Client: How does a binder cover a helical surface where greasy leucines and isoleucines lie among charged lysines, glutamates and aspartates? That is the problem with this spore coat protein from Eubacteriales.

The target sequence is: MKSGSITPSEMVCLHEILNLKNTCAVKSSALETLVSDQRLQKILEQDVASSKQQLQDIKNVLSQTNTVT

The starting design, an 80-residue minibinder, is: SPEEAIKILIEIFEEYGGNPSEPIKEALKILKKYKKKAKEILKGNPKLQKLAERVLSSLKIGVILDVMIKQGFLEWLKKQ

In silico complex, binder last:
Amino acid sequence: MKSGSITPSEMVCLHEILNLKNTCAVKSSALETLVSDQRLQKILEQDVASSKQQLQDIKNVLSQTNTVT
Amino acid sequence: SPEEAIKILIEIFEEYGGNPSEPIKEALKILKKYKKKAKEILKGNPKLQKLAERVLSSLKIGVILDVMIKQGFLEWLKKQ
Repeated sequence: MKSGSITPSEMVCLHEILNLKNTCAVKSSALETLVSDQRLQKILEQDVASSKQQLQDIKNVLSQTNTVT
Repeated sequence: SPEEAIKILIEIFEEYGGNPSEPIKEALKILKKYKKKAKEILKGNPKLQKLAERVLSSLKIGVILDVMIKQGFLEWLKKQ
């Protein structure tokens, strides 16, 4: 049993931020396949890589916290 | 660095003929709304509030790109 708890509103808020970050990462990945400008490709690649790490951080927090009844 | 990436993105957008101040302004407006909501809802959990603020601050480039796409940036890129 984890020592922390999260309210339903807090969980929804974190999921909304997770969804925004994931949506942006998906769009950056899709743009990467469409562009030929290497400067833009590098920016998109770094954004996707950074987003992957930050998405995992949020997912870890959500998976480590439970609502206590 | 995120500041260097934004500078390069602005230069690329200007080469395409876009006005970079509009996407930046809209992106910051969108993120300000998310940050205000996170601060209010997560105020009772400082660890989560800090995480949320960190992730939202890192979203600047992605949200700027999304606004630029809505202004026709994607269609211009396809022609290059």

Consultant: In general, it has to bury the hydrocarbon while leaving each charge either water or a partner. All structures and outcomes here are computed predictions, with nothing measured at the bench.

Client: Begin with the binder mutation K32E. K32, in helix 2, has no lasting contact with the target.

Consultant: This design is superior by the score and becomes the running best. E32 has no lasting contact either. Elsewhere, binder Y34 gains a hydrogen bond to target E16 as binder K37 loses its salt bridge there, and binder I61 and L65 meet target D47 and L31. Any effect of the charge reversal seems indirect.

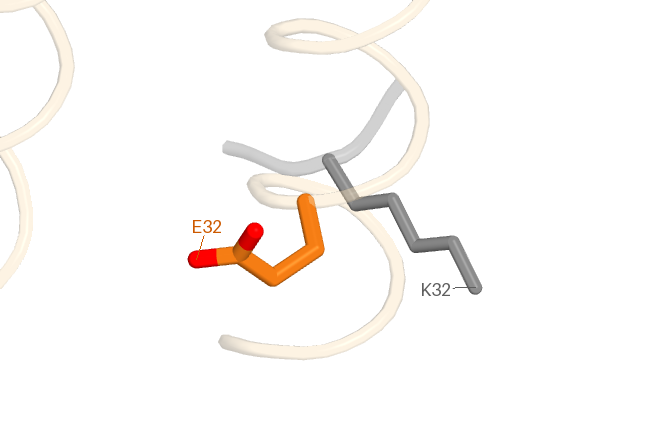
K32E, with no target residue near enough to draw; close-ups show the old side chain gray, the new one orange and target residues blue. These views use one predicted model apiece and draw its polar contacts as dashes; the discussion ignores those that don't recur across predictions.

Client: Keeping E32, what about L48F+L65Q+L77Y? L48 rests on target I6, L14 and V61, L65 lies against L31 and L44, and L77 grazes L31, L34 and V35.

Consultant: The modelled interaction gets weaker. F48 keeps the same partners, Q65 trades target L31 for a hydrogen bond to S28, and Y77 hydrogen bonds to target S36 and the backbone of D37. New polar bonds may not repay lost hydrophobic burial, though no mutation is isolated.

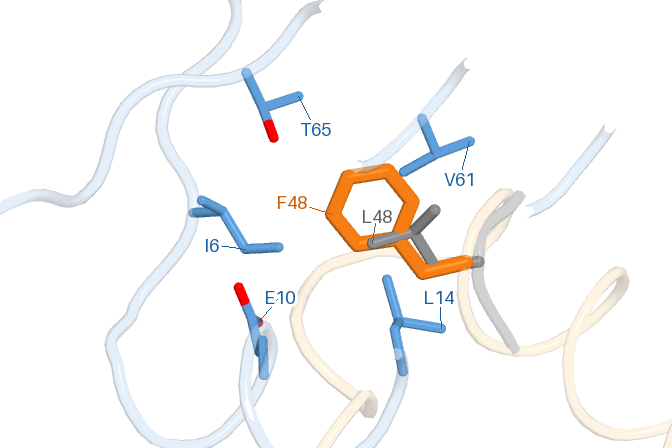
L48F beside target I6, E10, L14 and V61.

Client: L48P+D66S+L74A changes L48 again, along with D66, which forms a salt bridge with target K27, and L74, which brushes target L31 and L34.

Consultant: That combination is predicted to be damaging. P48 loses target V61, S66 holds K27 by a hydrogen bond, and A74 stays peripheral. Proline may disturb helix 3, and the missing charge pair could also matter.

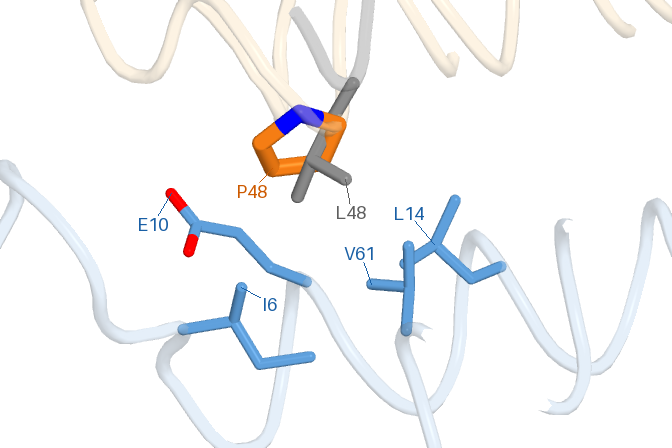
L48P with target I6, E10, L14 and V61.

Client: And L59S alone? L59, in helix 3, sits against target L20, K21 and C24.

Consultant: It is predicted to be tolerated, about level with the running best, which keeps its leucine. S59 hydrogen bonds to target K21 while binder V63 picks up target L20, perhaps making up for the lost packing.

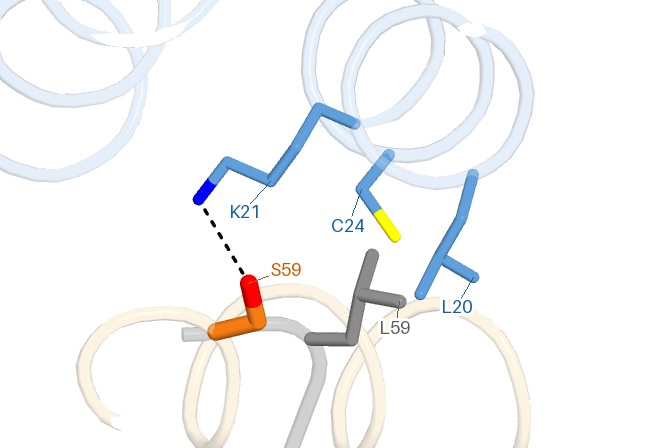
L59S near target L20, K21 and C24.

Client: What does L65N do, where leucine meets target L31 and L44?

Consultant: The design is less likely to bind, by the model. N65 only skims target S28 and L44. As a lone mutation, this suggests that the patch favors a hydrophobic partner over a small amide, which is costly to take out of water.

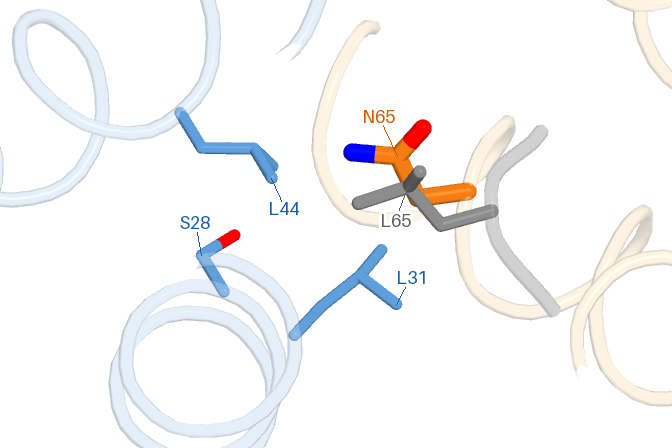
L65N among target S28, L31 and L44.

Client: Consider L42T+L51N+R54M. L42 contacts target E10 and C13, L51 contacts D57 and I58, and R54 forms a salt bridge with D57.

Consultant: It is far inferior by the score. All three new side chains make only marginal contact, and binder L48 loses target I6 and V61. Removing two packing leucines and a charge pair together probably loosens this end of the interface.

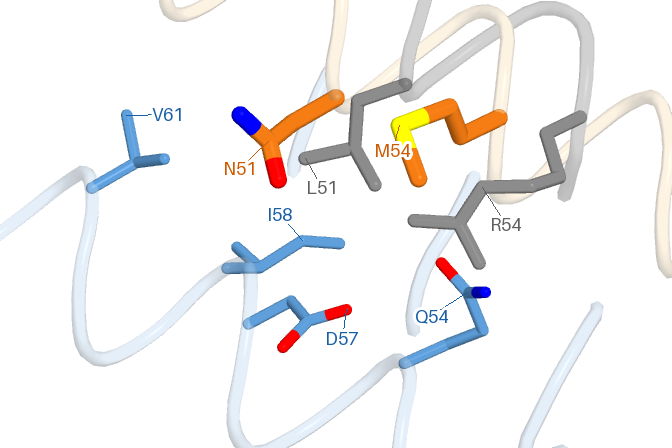
L51N and R54M opposite target Q54, D57, I58 and V61.

Client: How about I8T+I30K+L48A? I8 lies on target R39 and I43, I30 has no regular partner there, and L48 touches target I6, L14 and V61.

Consultant: The modelled interaction gets stronger, so all three join E32 in the running best. T8 keeps both partners, K30 stays off the interface, and A48 retains only target L14, which binder L42 now reaches too. Alanine may let the helices settle differently, but the credit cannot be divided.

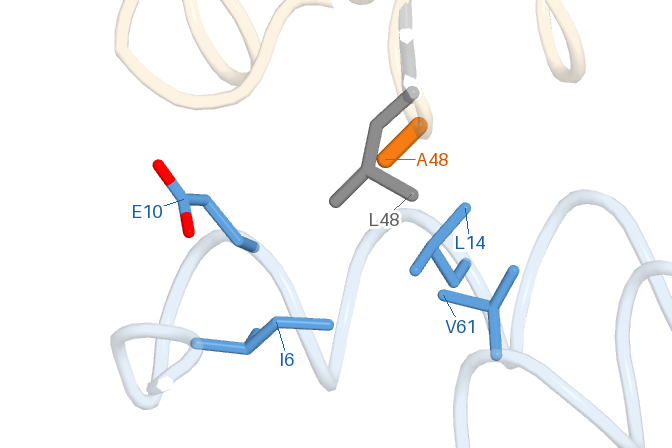
L48A facing target I6, E10, L14 and V61.

Client: From there, A38M+A48G+L59Y? A38 grazes target C13 and I17, A48 touches L14, and L59 covers L20, K21 and C24.

Consultant: This is inferior by the score. M38 presses on target C13 and I17, but binder Y34 loses I17, G48 hardly reaches L14, and Y59 gives up K21. Crowding near Y34 or glycine's flexibility in a helix could be responsible.

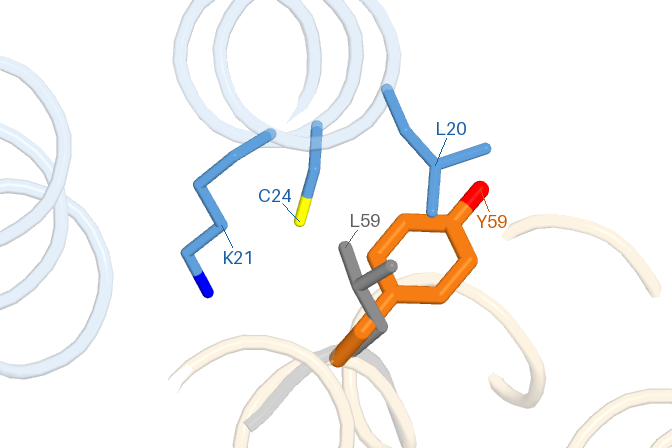
L59Y against target L20, K21 and C24.

Client: Take T8W+I41H+L65A. T8 meets target R39 and I43, I41 spans S9, E10 and C13, and L65 meets L31 and L44.

Consultant: By the model, it is much less likely to bind. W8 keeps the same partners, H41 hydrogen bonds to target S9 but loses E10, and A65 falls nearly out of reach. That last loss echoes L65N, although the other mutations may contribute.

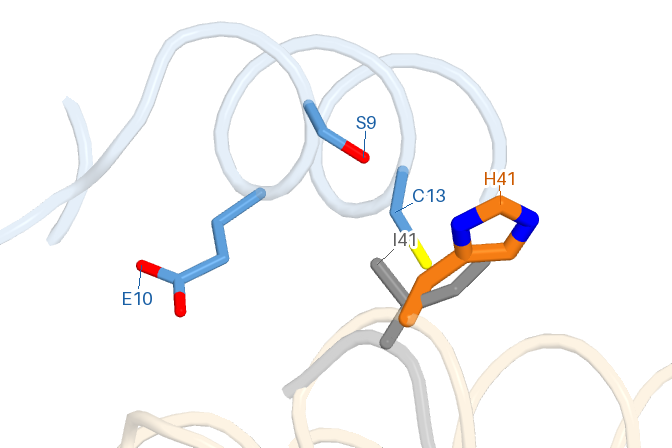
I41H beside target S9, E10 and C13.

Client: What of L42M+L56S+L59F? L42 now touches target E10, C13 and L14, L56 touches I17, and L59 has L20, K21 and C24.

Consultant: The modelled interaction gets much weaker. M42 and F59 preserve those partners, whereas S56 scarcely reaches target I17, and binder Y34 loses its hydrogen bond. Uncovering I17 is a plausible cause, though unchanged partners need not mean an equally good fit.

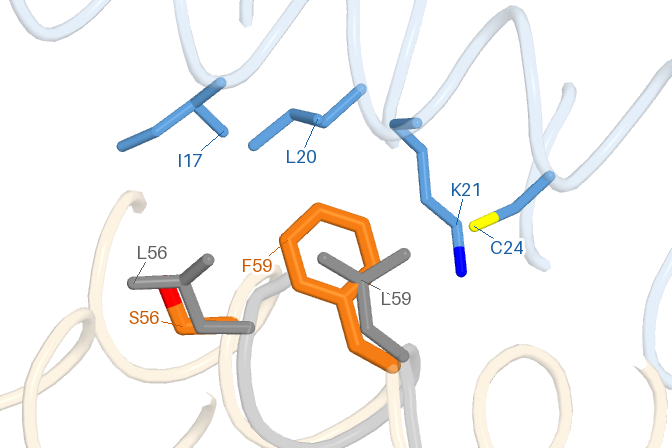
L59F and L56S with target I17, L20, K21 and C24.

Client: Suppose L59S is made on the present running best, where leucine still covers target L20, K21 and C24.

Consultant: Here it is predicted to be damaging. S59 merely brushes target L20 and K21, without the hydrogen bond or the help from binder V63 seen earlier. Whether serine is tolerated apparently depends on the rest of the binder.

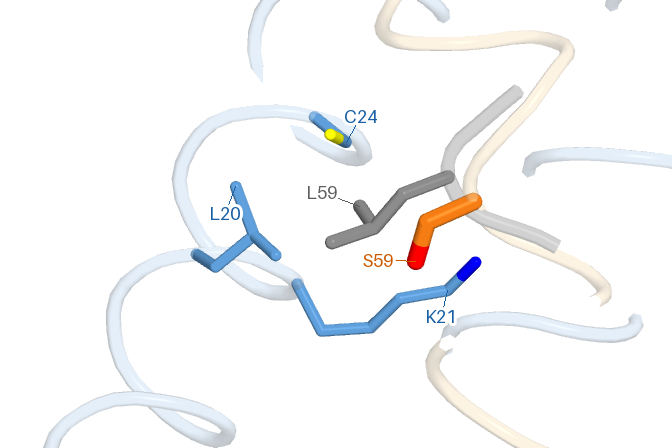
L59S alongside target L20, K21 and C24.

Client: L9I+I12V+L59Q alters that same leucine and helix 1, where L9 skims target L40 and I43, and I12 rests on R39 and L40.

Consultant: The result is inferior by the score. I9 makes firmer contact, V12 loses target R39, and Q59 keeps L20 and C24 while hydrogen bonding to K21. With such mixed changes, the contacts offer no clear explanation.

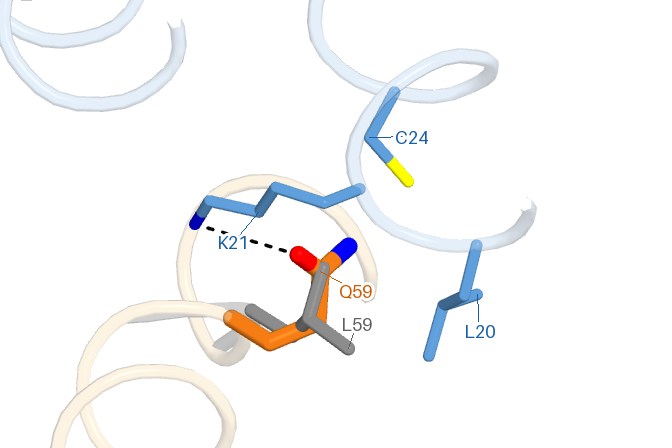
L59Q near target L20, K21 and C24.

Client: And L42M+V55T+L59E? V55 nestles among target I17, K21, Q54 and I58, with L42 on E10, C13 and L14, and L59 on L20, K21 and C24.

Consultant: Binding is less likely, by the model. M42 and T55 keep their neighbors, and E59 forms a salt bridge with target K21. Stripping water from a hydroxyl and a carboxylate may cost more than that bridge returns.

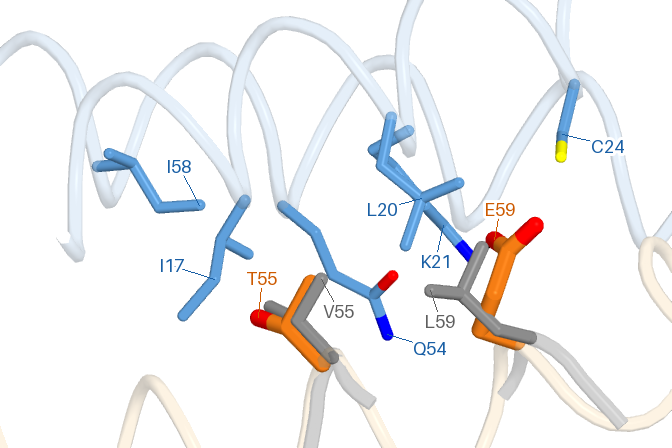
V55T and L59E amid target I17, L20, K21, C24, Q54 and I58.

Client: What happens with E15W? E15 forms a salt bridge with target R39 but also sits near the like charge of D37.

Consultant: The modelled interaction weakens. W15 finds no stable contact, so the attraction to target R39 probably outweighs the repulsion from D37.

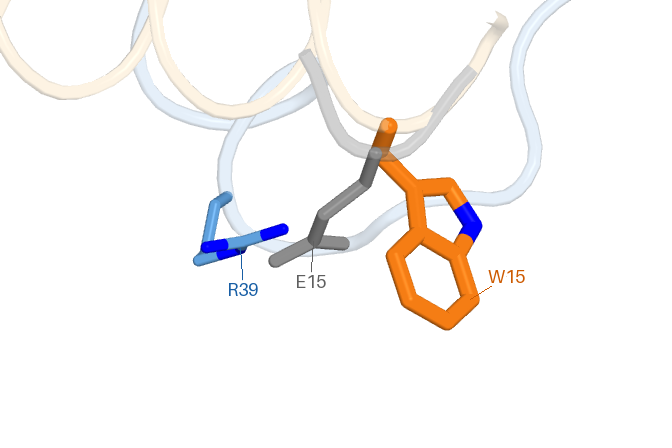
E15W and target R39.

Client: Consider I41N+L51R+L74F. I41 lies over target S9, E10 and C13, L51 over D57 and I58, and L74 lightly meets L31 and L34.

Consultant: The set is predicted to be damaging. N41 retains only target C13, and R51 makes glancing contacts with no salt bridge to D57. F74 settles on target L31 and V35, apparently too little to compensate.

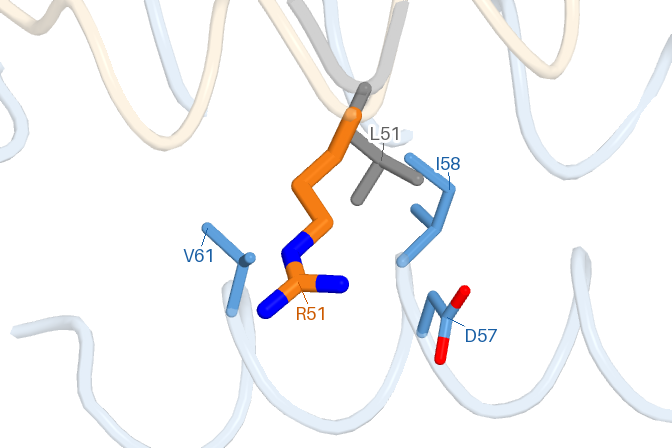
L51R opposite target D57, I58 and V61.

Client: How does A38F fare alone, given that alanine only grazes target C13 and I17?

Consultant: By the score, it is inferior. F38 reaches target C13, E16 and I17, but binder Y34 loses both its hydrogen bond to E16 and its contact with I17. The ring seems to gain its place at a neighbor's expense.

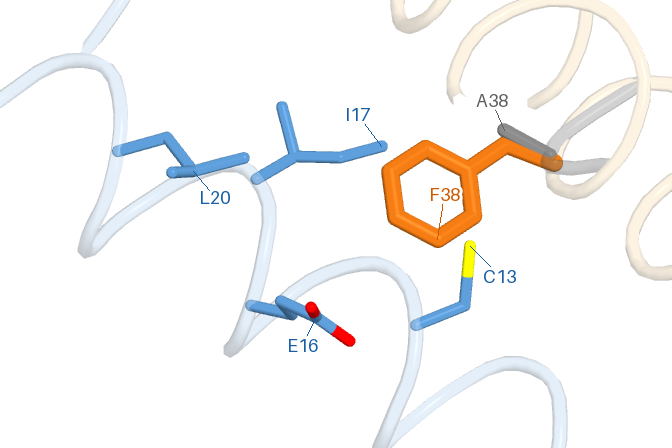
A38F with target C13, E16, I17 and L20.

Client: What about I12Y+A38I+L42V? I12 contacts target R39 and L40, A38 skims C13 and I17, and L42 contacts E10, C13 and L14.

Consultant: This is predicted to be severely damaging. Y12 shifts from target R39 to D37, I38 leans on C13 and I17, and V42 loses C13 and L14. Added bulk at binder position 38 and shorter reach at 42 may both spoil the fit.

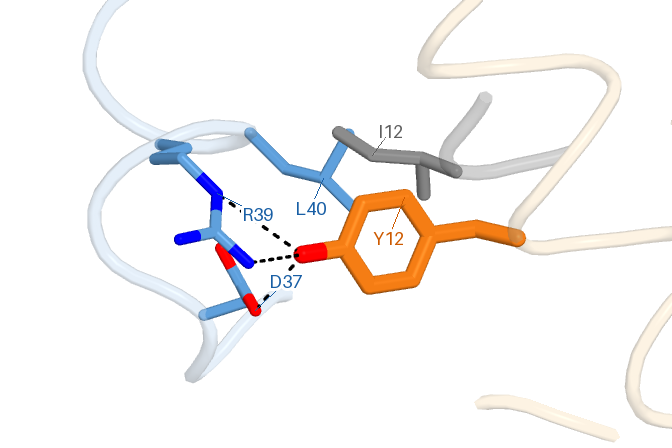
I12Y beside target D37, R39 and L40.

Client: And I12F+L56A+L65R? I12 sits on target R39 and L40, L56 on I17, and L65 on L31 and L44.

Consultant: That design is far inferior by the score. F12 trades target R39 for D37, and A56 loses I17. R65 hydrogen bonds to target S28 and the C24 backbone, but leaves L44 and approaches the positive K27. Lost packing and charge repulsion are both plausible costs.

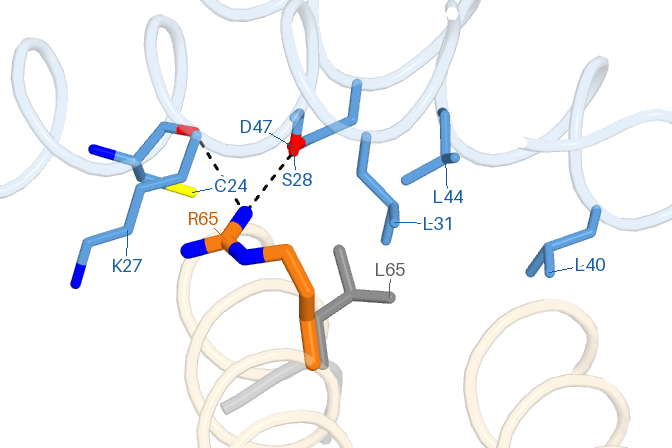
L65R among target C24, K27, S28, L31 and L44.

Client: Which design is best overall?

Consultant: The one carrying I8T+I30K+K32E+L48A. It is far superior to the start by the score, and its interface is predicted with confidence.

Its sequence is: SPEEAIKTLIEIFEEYGGNPSEPIKEALKKLEKYKKKAKEILKGNPKAQKLAERVLSSLKIGVILDVMIKQGFLEWLKKQ

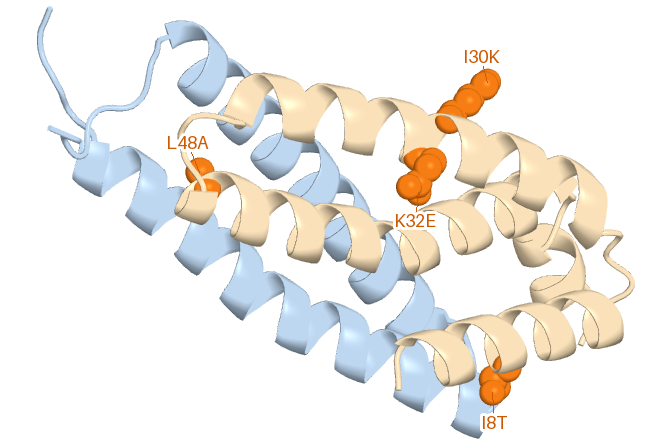
The final complex, with the target pale blue, the binder pale orange and side chains that differ from the start as orange spheres.

Client: So what does this target want from a binder?

Consultant: The predictions favor medium-sized aliphatic side chains along binder helix 3: L51 on target I58, V55 and L56 on I17, L59 on L20 and C24, and L65 on L31 and L44. Binder I41 and L42 extend that surface over target C13, while binder I12 and F73 cover target L40. Single mutations support L65 and, in the final background, L59. The others rest on combined mutations or, for F73, contacts alone.

Around that surface, the favored design pairs binder E15 with target R39, D66 with K27, Y34 with E16, and S58 with K21 and Q54. It has alanine at binder positions 38 and 48, and glutamate at 32, off the interface.

The predictions generally disfavor shortening the central hydrophobic side chains or making them polar, adding bulk at position 38, and giving up the salt bridge at 15. Here, a new hydrogen bond seldom appears to repay the packing it replaces.